# A nanobody against a DUF393 domain-containing protein

A phenylalanine at the end of a helix, set between small alanines and a glycine, was the landmark of this site on a DUF393 domain-containing protein from Alphaproteobacteria. Nearby lay a strand and several acidic loop residues.

Target sequence: MPQLTIWYNTRCPVCDAGIDWQRNKLLALVKSGRIAFKDINEQPEALAAFGADVDDVRRRLHATDEDGQLITGADVALLLWKLTPGEGWLATLLGNRVLRPLTRFGYDRFADVLFAWNKRKGHW

Starting nanobody (VHH): QLQLVESGGGLVQAGGSLRLSCTASGSHYSAGWFRQGPGKEREFVAVINLDKRKIYYVDSVKGRFTISRDNAKNTLYLQMNSLKSEDTAVYYCAARREDYDYKFYWGKGTRVTVSS

Computed backbone of the complex, before any changes:
Amino acid sequence: MPQLTIWYNTRCPVCDAGIDWQRNKLLALVKSGRIAFKDINEQPEALAAFGADVDDVRRRLHATDEDGQLITGADVALLLWKLTPGEGWLATLLGNRVLRPLTRFGYDRFADVLFAWNKRKGHW
Amino acid sequence: QLQLVESGGGLVQAGGSLRLSCTASGSHYSAGWFRQGPGKEREFVAVINLDKRKIYYVDSVKGRFTISRDNAKNTLYLQMNSLKSEDTAVYYCAARREDYDYKFYWGKGTRVTVSS
Repeated sequence: MPQLTIWYNTRCPVCDAGIDWQRNKLLALVKSGRIAFKDINEQPEALAAFGADVDDVRRRLHATDEDGQLITGADVALLLWKLTPGEGWLATLLGNRVLRPLTRFGYDRFADVLFAWNKRKGHW
Repeated sequence: QLQLVESGGGLVQAGGSLRLSCTASGSHYSAGWFRQGPGKEREFVAVINLDKRKIYYVDSVKGRFTISRDNAKNTLYLQMNSLKSEDTAVYYCAARREDYDYKFYWGKGTRVTVSS
């Protein structure tokens, strides 16, 4: 079982492109099996045990770890930056105790706009 | 701190019914029931997401089990009808406390045995 599984929505072109870009920076971890990127549309019931469904992933990134935790939204982005060579400073800056609430707020606003755009475009 | 106490387990004949209860000592965003049968991994049974008012069941219990919650008593219920021998397990109550608290909190479990 990978240390971290990222659940994302391939029917959002922006999300799919962003995840593809980040995955390419993490290829060593992907090839070693320590991180996995999975399309929620292929496994829509994968997060049911956590009380989440495909619509939740359409709204926000989700991640599950080997300890059985479900991580969402901005915290997934921060975790990916922490794991990505050369991007740890972003996780440190934007994820500290003072700024983390603002980072979560900003992410949530962006994700809400993106979700509304995708829905208007009929991507699902 | 979130504490969960299960009750209601016991021995029942196949086709019978039981109602499990789980009382929580704090607020939570989602709660549910998991079970672990002999020699098996723990699996989810039913989960309720309080914010979205959505309920999820594992396929094997759909139509037979009903999860519900009494907000005044902060108590989660699992009504188990038409019980089968394969439902024999230790049933655990689990909850997630806050949107950004990613840990599941677990009860000690209550044993359900379904005799044929």

Numbering runs sequentially along each chain and follows no antibody scheme. Every structure and effect on binding described here was computed, and none was measured.

At the start, the binder's framework residues F34, F44 and V47 surrounded target A49, while its Y56 and K54 engaged target D53. From the binder's third variable loop, CDR3, F104 rested on target F50 and Y102 lay along target Q69, L70 and I71. Each trial modified the incumbent, the best design so far.

## Trial 1: R96→V and Y102→F

R96→V with Y102→F was predicted to be severely damaging, and the starting design stayed. Binder R96 had hydrogen-bonded to the backbone of target F50, and Y102 to target D75. Neither nonpolar replacement could make such side-chain bonds, but the variant could not be placed reliably, leaving the cause uncertain.

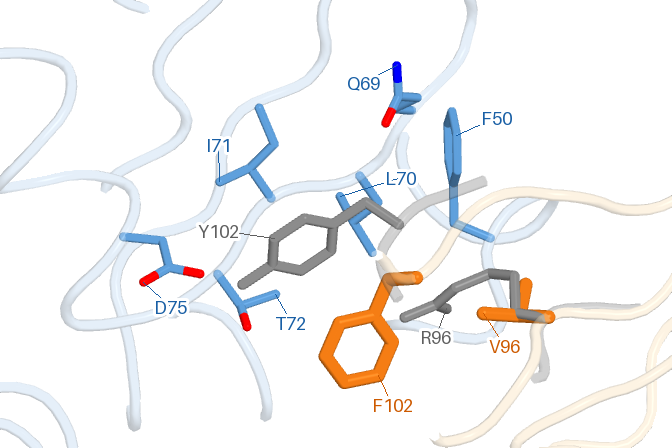
Y102→F and R96→V overlaid on the earlier pose near target F50, L70 and D75, with old side chains gray, new ones orange and target residues blue. Here and below, any dashes link polar atoms that lie close in one sampled model; only those that persist from model to model count as bonds in the text.

## Trial 2: Y102→H

Y102→H increased predicted affinity and was carried forward. Histidine kept the hydrogen bond to target D75, and its backbone now bonded to that of target L70, perhaps because the smaller ring let the chains approach. Binder D99 gained a salt bridge to target R60 and Y100 a hydrogen bond to target D108, although R96 lost its bond to target F50.

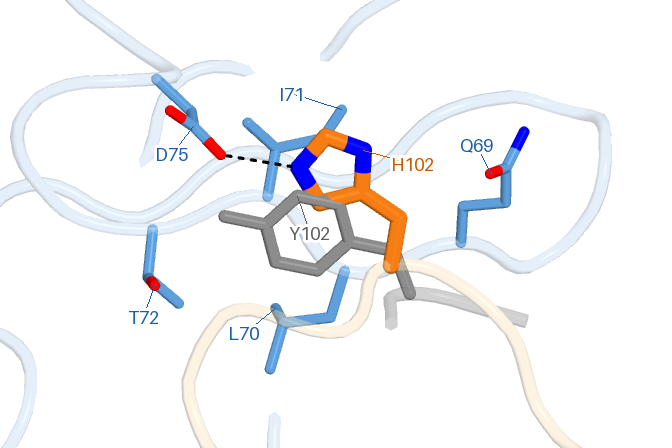
Y102→H beside target Q69, L70, I71 and D75.

## Trial 3: S30→T, D99→E and D101→L

With S30→T, D99→E and D101→L, the modelled interaction got weaker, and the incumbent held. Binder T30 only grazed the target, while L101 met target I71. Despite keeping the charge, E99 lost the bridge to target R60, and H102 let go of target Q69, I71 and D75. These losses may have outweighed the gains, including renewed contact between binder R96 and target F50.

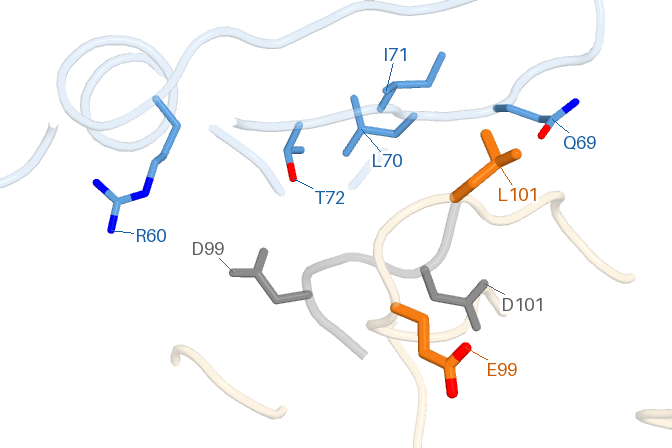
D101→L and D99→E with target R60, Q69 and I71.

## Trial 4: D101→L and F104→L

D101→L with F104→L was predicted to destabilize the complex greatly, and the pair was dropped. Binder D101 had only brushed target L70, whereas F104 had leaned on target F50. Losing that aromatic pairing may have mattered here, but no dependable arrangement emerged to show what either leucine did.

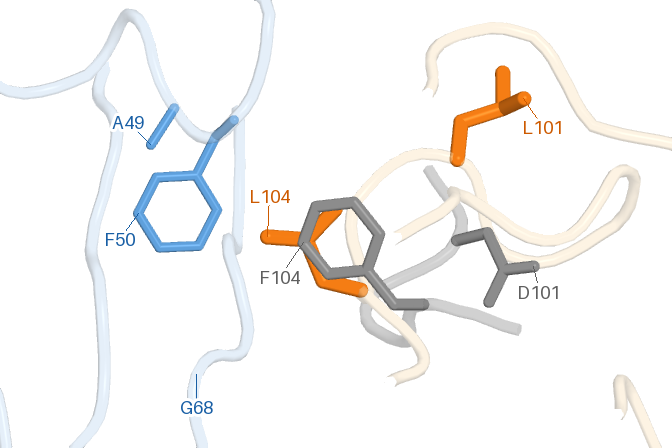
F104→L and D101→L with target A49, F50 and G68.

## Trial 5: S30→T, R96→A and D101→L

S30→T, R96→A and D101→L were together predicted to be advantageous, and all entered the incumbent. Alanine gave up the arginine's contact with target L70, L101 settled against target Q69, and T30 remained peripheral. Binder H102 now nestled against target L70 and Y100 formed a backbone hydrogen bond with target T72, although the bridge to target R60 disappeared. Removing the long arginine may have freed CDR3 to follow the strand, but its effect was not isolated.

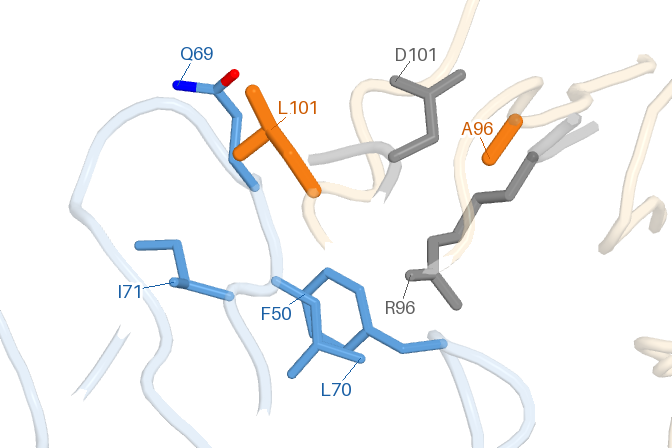
D101→L and R96→A near target F50, Q69 and L70.

## Trial 6: T30→I and Y56→H

Predicted affinity decreased with T30→I and Y56→H, and neither was kept. Binder I30 scarcely reached target F50. At position 56, histidine lost the tyrosine's hydrogen bond to target D53 and its contact with target A52, plausibly for lack of reach.

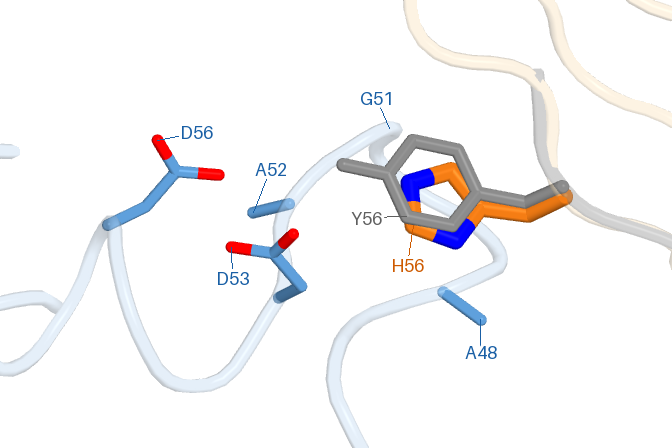
Y56→H beside target A48, G51, A52 and D53.

## Trial 7: T30→D

T30→D made the nanobody far less likely to bind, by the model, and was discarded. Threonine had only skimmed target F50 and G51, yet the variant had no trustworthy placement. A carboxylate may be costly beside an aromatic ring and backbone carbonyls, which offer little in exchange for its lost water.

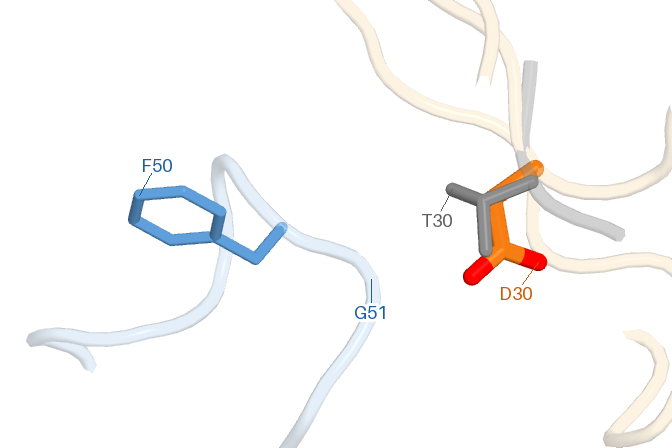
T30→D near target F50 and G51.

## Trial 8: Y29→A and A31→I

Y29→A with A31→I was predicted to stabilize the complex, and both were retained. Neither position, in the binder's first variable loop, touched the target steadily before or after. Elsewhere, binder N49 gained contact with target G51, Y56 hydrogen-bonded to that glycine's backbone, and K52 formed a salt bridge with target D53. The benefit was probably indirect, through a reshaping of the binder's surface.

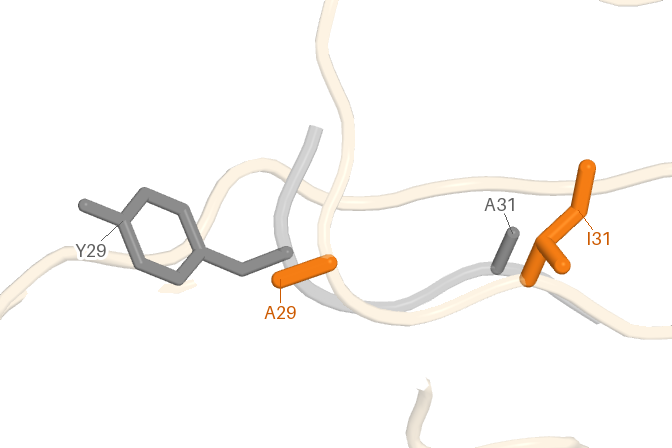
Y29→A and A31→I, with no target residue near enough to draw.

## Trial 9: Y100→N and F104→L

The modelled interaction got stronger with Y100→N and F104→L, giving a new incumbent. Asparagine abandoned the tyrosine's contacts with target T72, R104 and D108, and the binder shifted. Its L104 fitted against target A49, F50 and G68, bonding backbone to backbone with the glycine. Binder T30 gained a hydrogen bond to the backbone of target A49 and E41 a salt bridge to target K38, while N49 lost its bond to target G51.

The same leucine had accompanied a large predicted loss in trial 4. Its value therefore seemed to depend on its surroundings, possibly on the release of binder position 100.

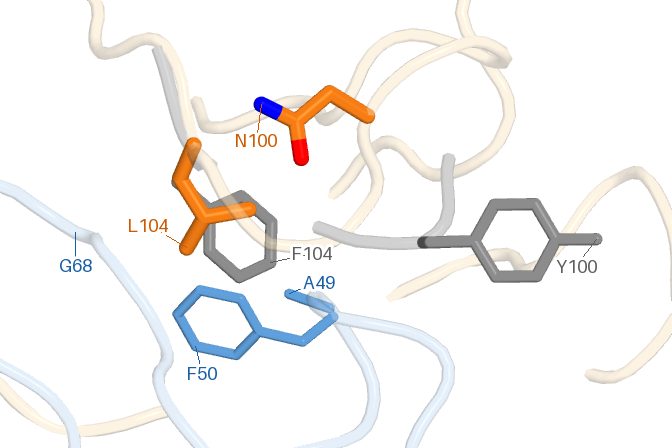
F104→L and Y100→N near target A49, F50 and G68, with the old binder overlaid on the new pose.

## Trial 10: H102→V

H102→V sharply decreased predicted affinity, so histidine stayed. Valine preserved both the contact and the backbone bond with target L70, and binder K52 regained a bridge to target D53, but L104 no longer lay snugly against target G68. Branching near the backbone may have disturbed the loop, though the contacts hardly explain so large a loss.

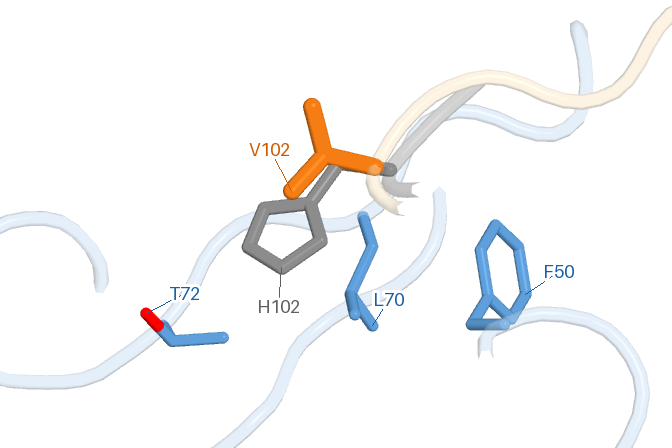
H102→V with target F50, L70 and T72.

## Trial 11: N49→S and L104→S

N49→S with L104→S was predicted to be highly damaging and was set aside. The variant found no convincing position on the target. Binder N49 had been marginal beside target G51, so the likelier cause was at 104, where small, polar serine could not supply leucine's nonpolar cover for target A49 and F50.

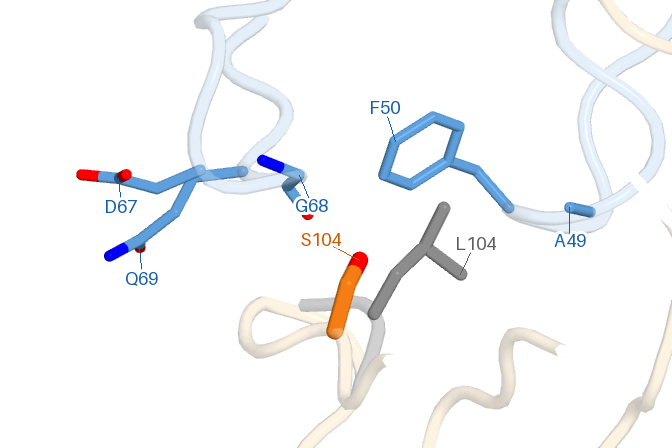
L104→S overlaid on the earlier pose, near target A49, F50 and G68.

## Trial 12: N49→D, E98→L and K103→H

N49→D, E98→L and K103→H were predicted to be tolerated, with essentially no change, and the incumbent remained. Binder D49 stayed at the fringe, and position 98 still made no lasting contact. H103 lay against target Q69 and hydrogen-bonded to it, where lysine had only brushed target F50 and G68. The added contacts brought no net gain.

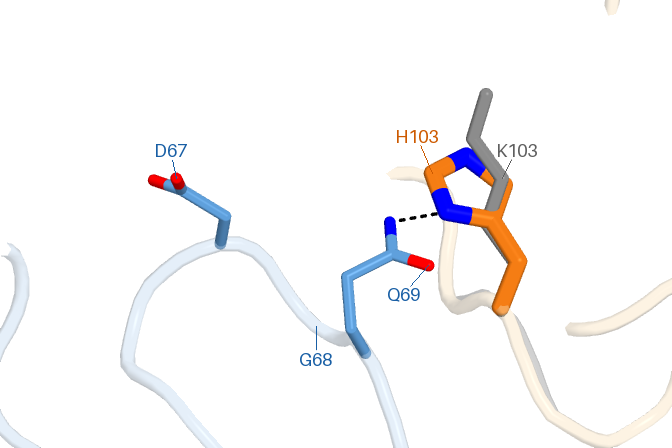
K103→H beside target D67, G68 and Q69.

## Trial 13: A96→I

By the model, A96→I left the design much less likely to bind, and alanine was kept. Its methyl group had just reached target A49. The bulkier isoleucine may have crowded the interface, but no reliable complex was available to confirm this.

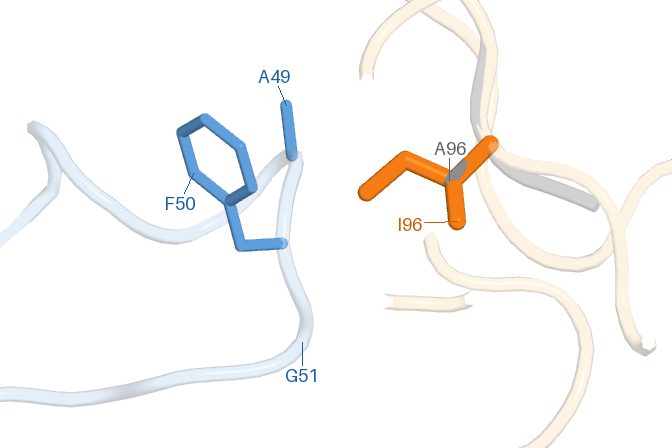
A96→I overlaid on the earlier pose, near target A49, F50 and G51.

## Trial 14: T30→V and H102→R

T30→V with H102→R made the modelled interaction much weaker, and neither was adopted. Arginine kept histidine's contacts with target L70 and added hydrogen bonds to target Q69 and T72. However, valine, shaped like threonine but lacking its hydroxyl, lost the bond to target A49, and binder L104 again loosened against target G68. Either replacement could have been responsible.

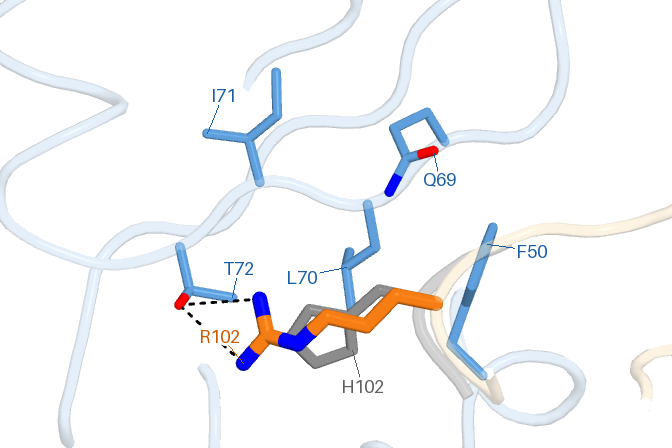
H102→R with target Q69, L70 and T72.

## Trial 15: L104→I

L104→I was predicted to destabilize the complex strongly and was rejected. Isoleucine still met target A49 and F50 and kept the backbone bond to target G68, but no longer fitted closely against that glycine. Binder W106 also lost its contact there and its hydrogen bond to the backbone of target D67. Moving the branch by one carbon apparently unsettled the neighbouring segment.

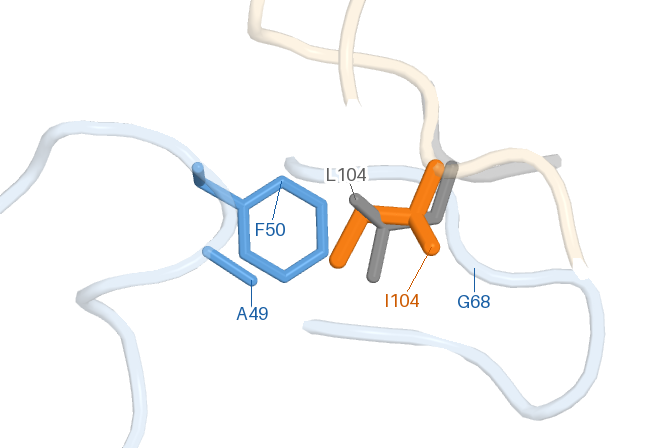
L104→I beside target A49, F50 and G68.

## Trial 16: L104→M

Predicted affinity decreased steeply with L104→M, and leucine stayed. Its fit against target A49, F50 and G68 gave way to no well-defined complex. Methionine is also nonpolar but longer and unbranched, which suggests that shape mattered here.

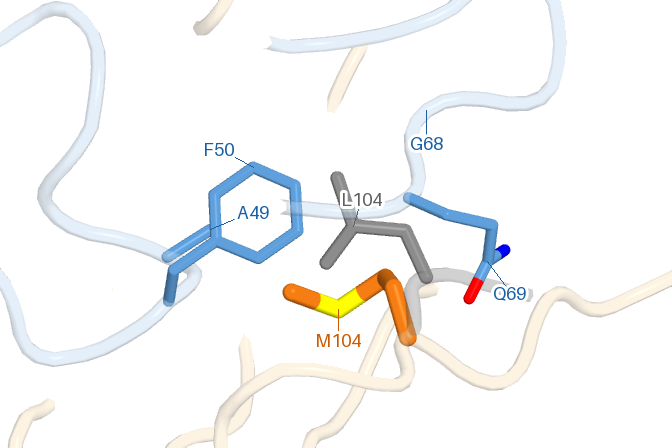
L104→M with target A49, F50, G68 and Q69.

## The final design

The best design came from trial 9, with a predicted affinity far above that of the start. It carried Y29→A, S30→T, A31→I, R96→A, Y100→N, D101→L, Y102→H and F104→L.

Final sequence: QLQLVESGGGLVQAGGSLRLSCTASGSHATIGWFRQGPGKEREFVAVINLDKRKIYYVDSVKGRFTISRDNAKNTLYLQMNSLKSEDTAVYYCAAAREDNLHKLYWGKGTRVTVSS

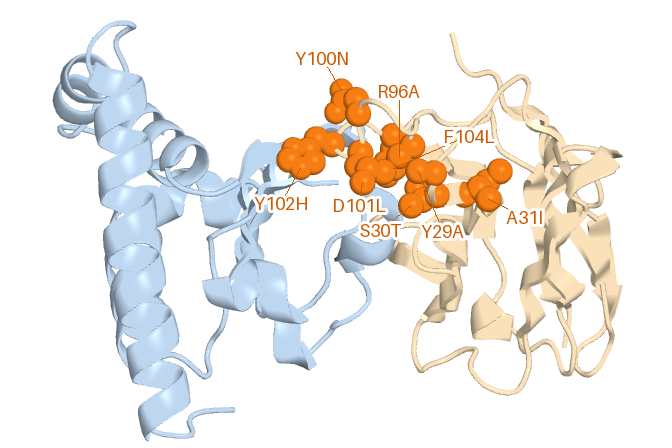
The final complex, with the target pale blue, the binder pale orange and side chains differing from the start as orange spheres.

## What this target wants from a binder

The predictions favored nonpolar cover for target A48, A49 and F50, supplied by binder F34, F44, V47, Y56 and L104. They also favored hydrogen bonds to the target's backbone: binder T30 to target A49, H102 to target L70, L104 to target G68, and W106 to target D67. Salt bridges from binder E41 and K62 to target K38 and E45, respectively, were present but untested.

In the final arrangement, the model preferred leucine at binder position 104, histidine at 102 and a small alanine at 96, each supported by single replacements. Threonine at 30 and tyrosine at 56 were favored too, mostly on the evidence of combined replacements. The predictions argued against an acid at 30, branched bulk at 96, valine at 102, and even close relatives of leucine at 104. Extra polar contacts did not rescue designs that lost the close fit around target G68.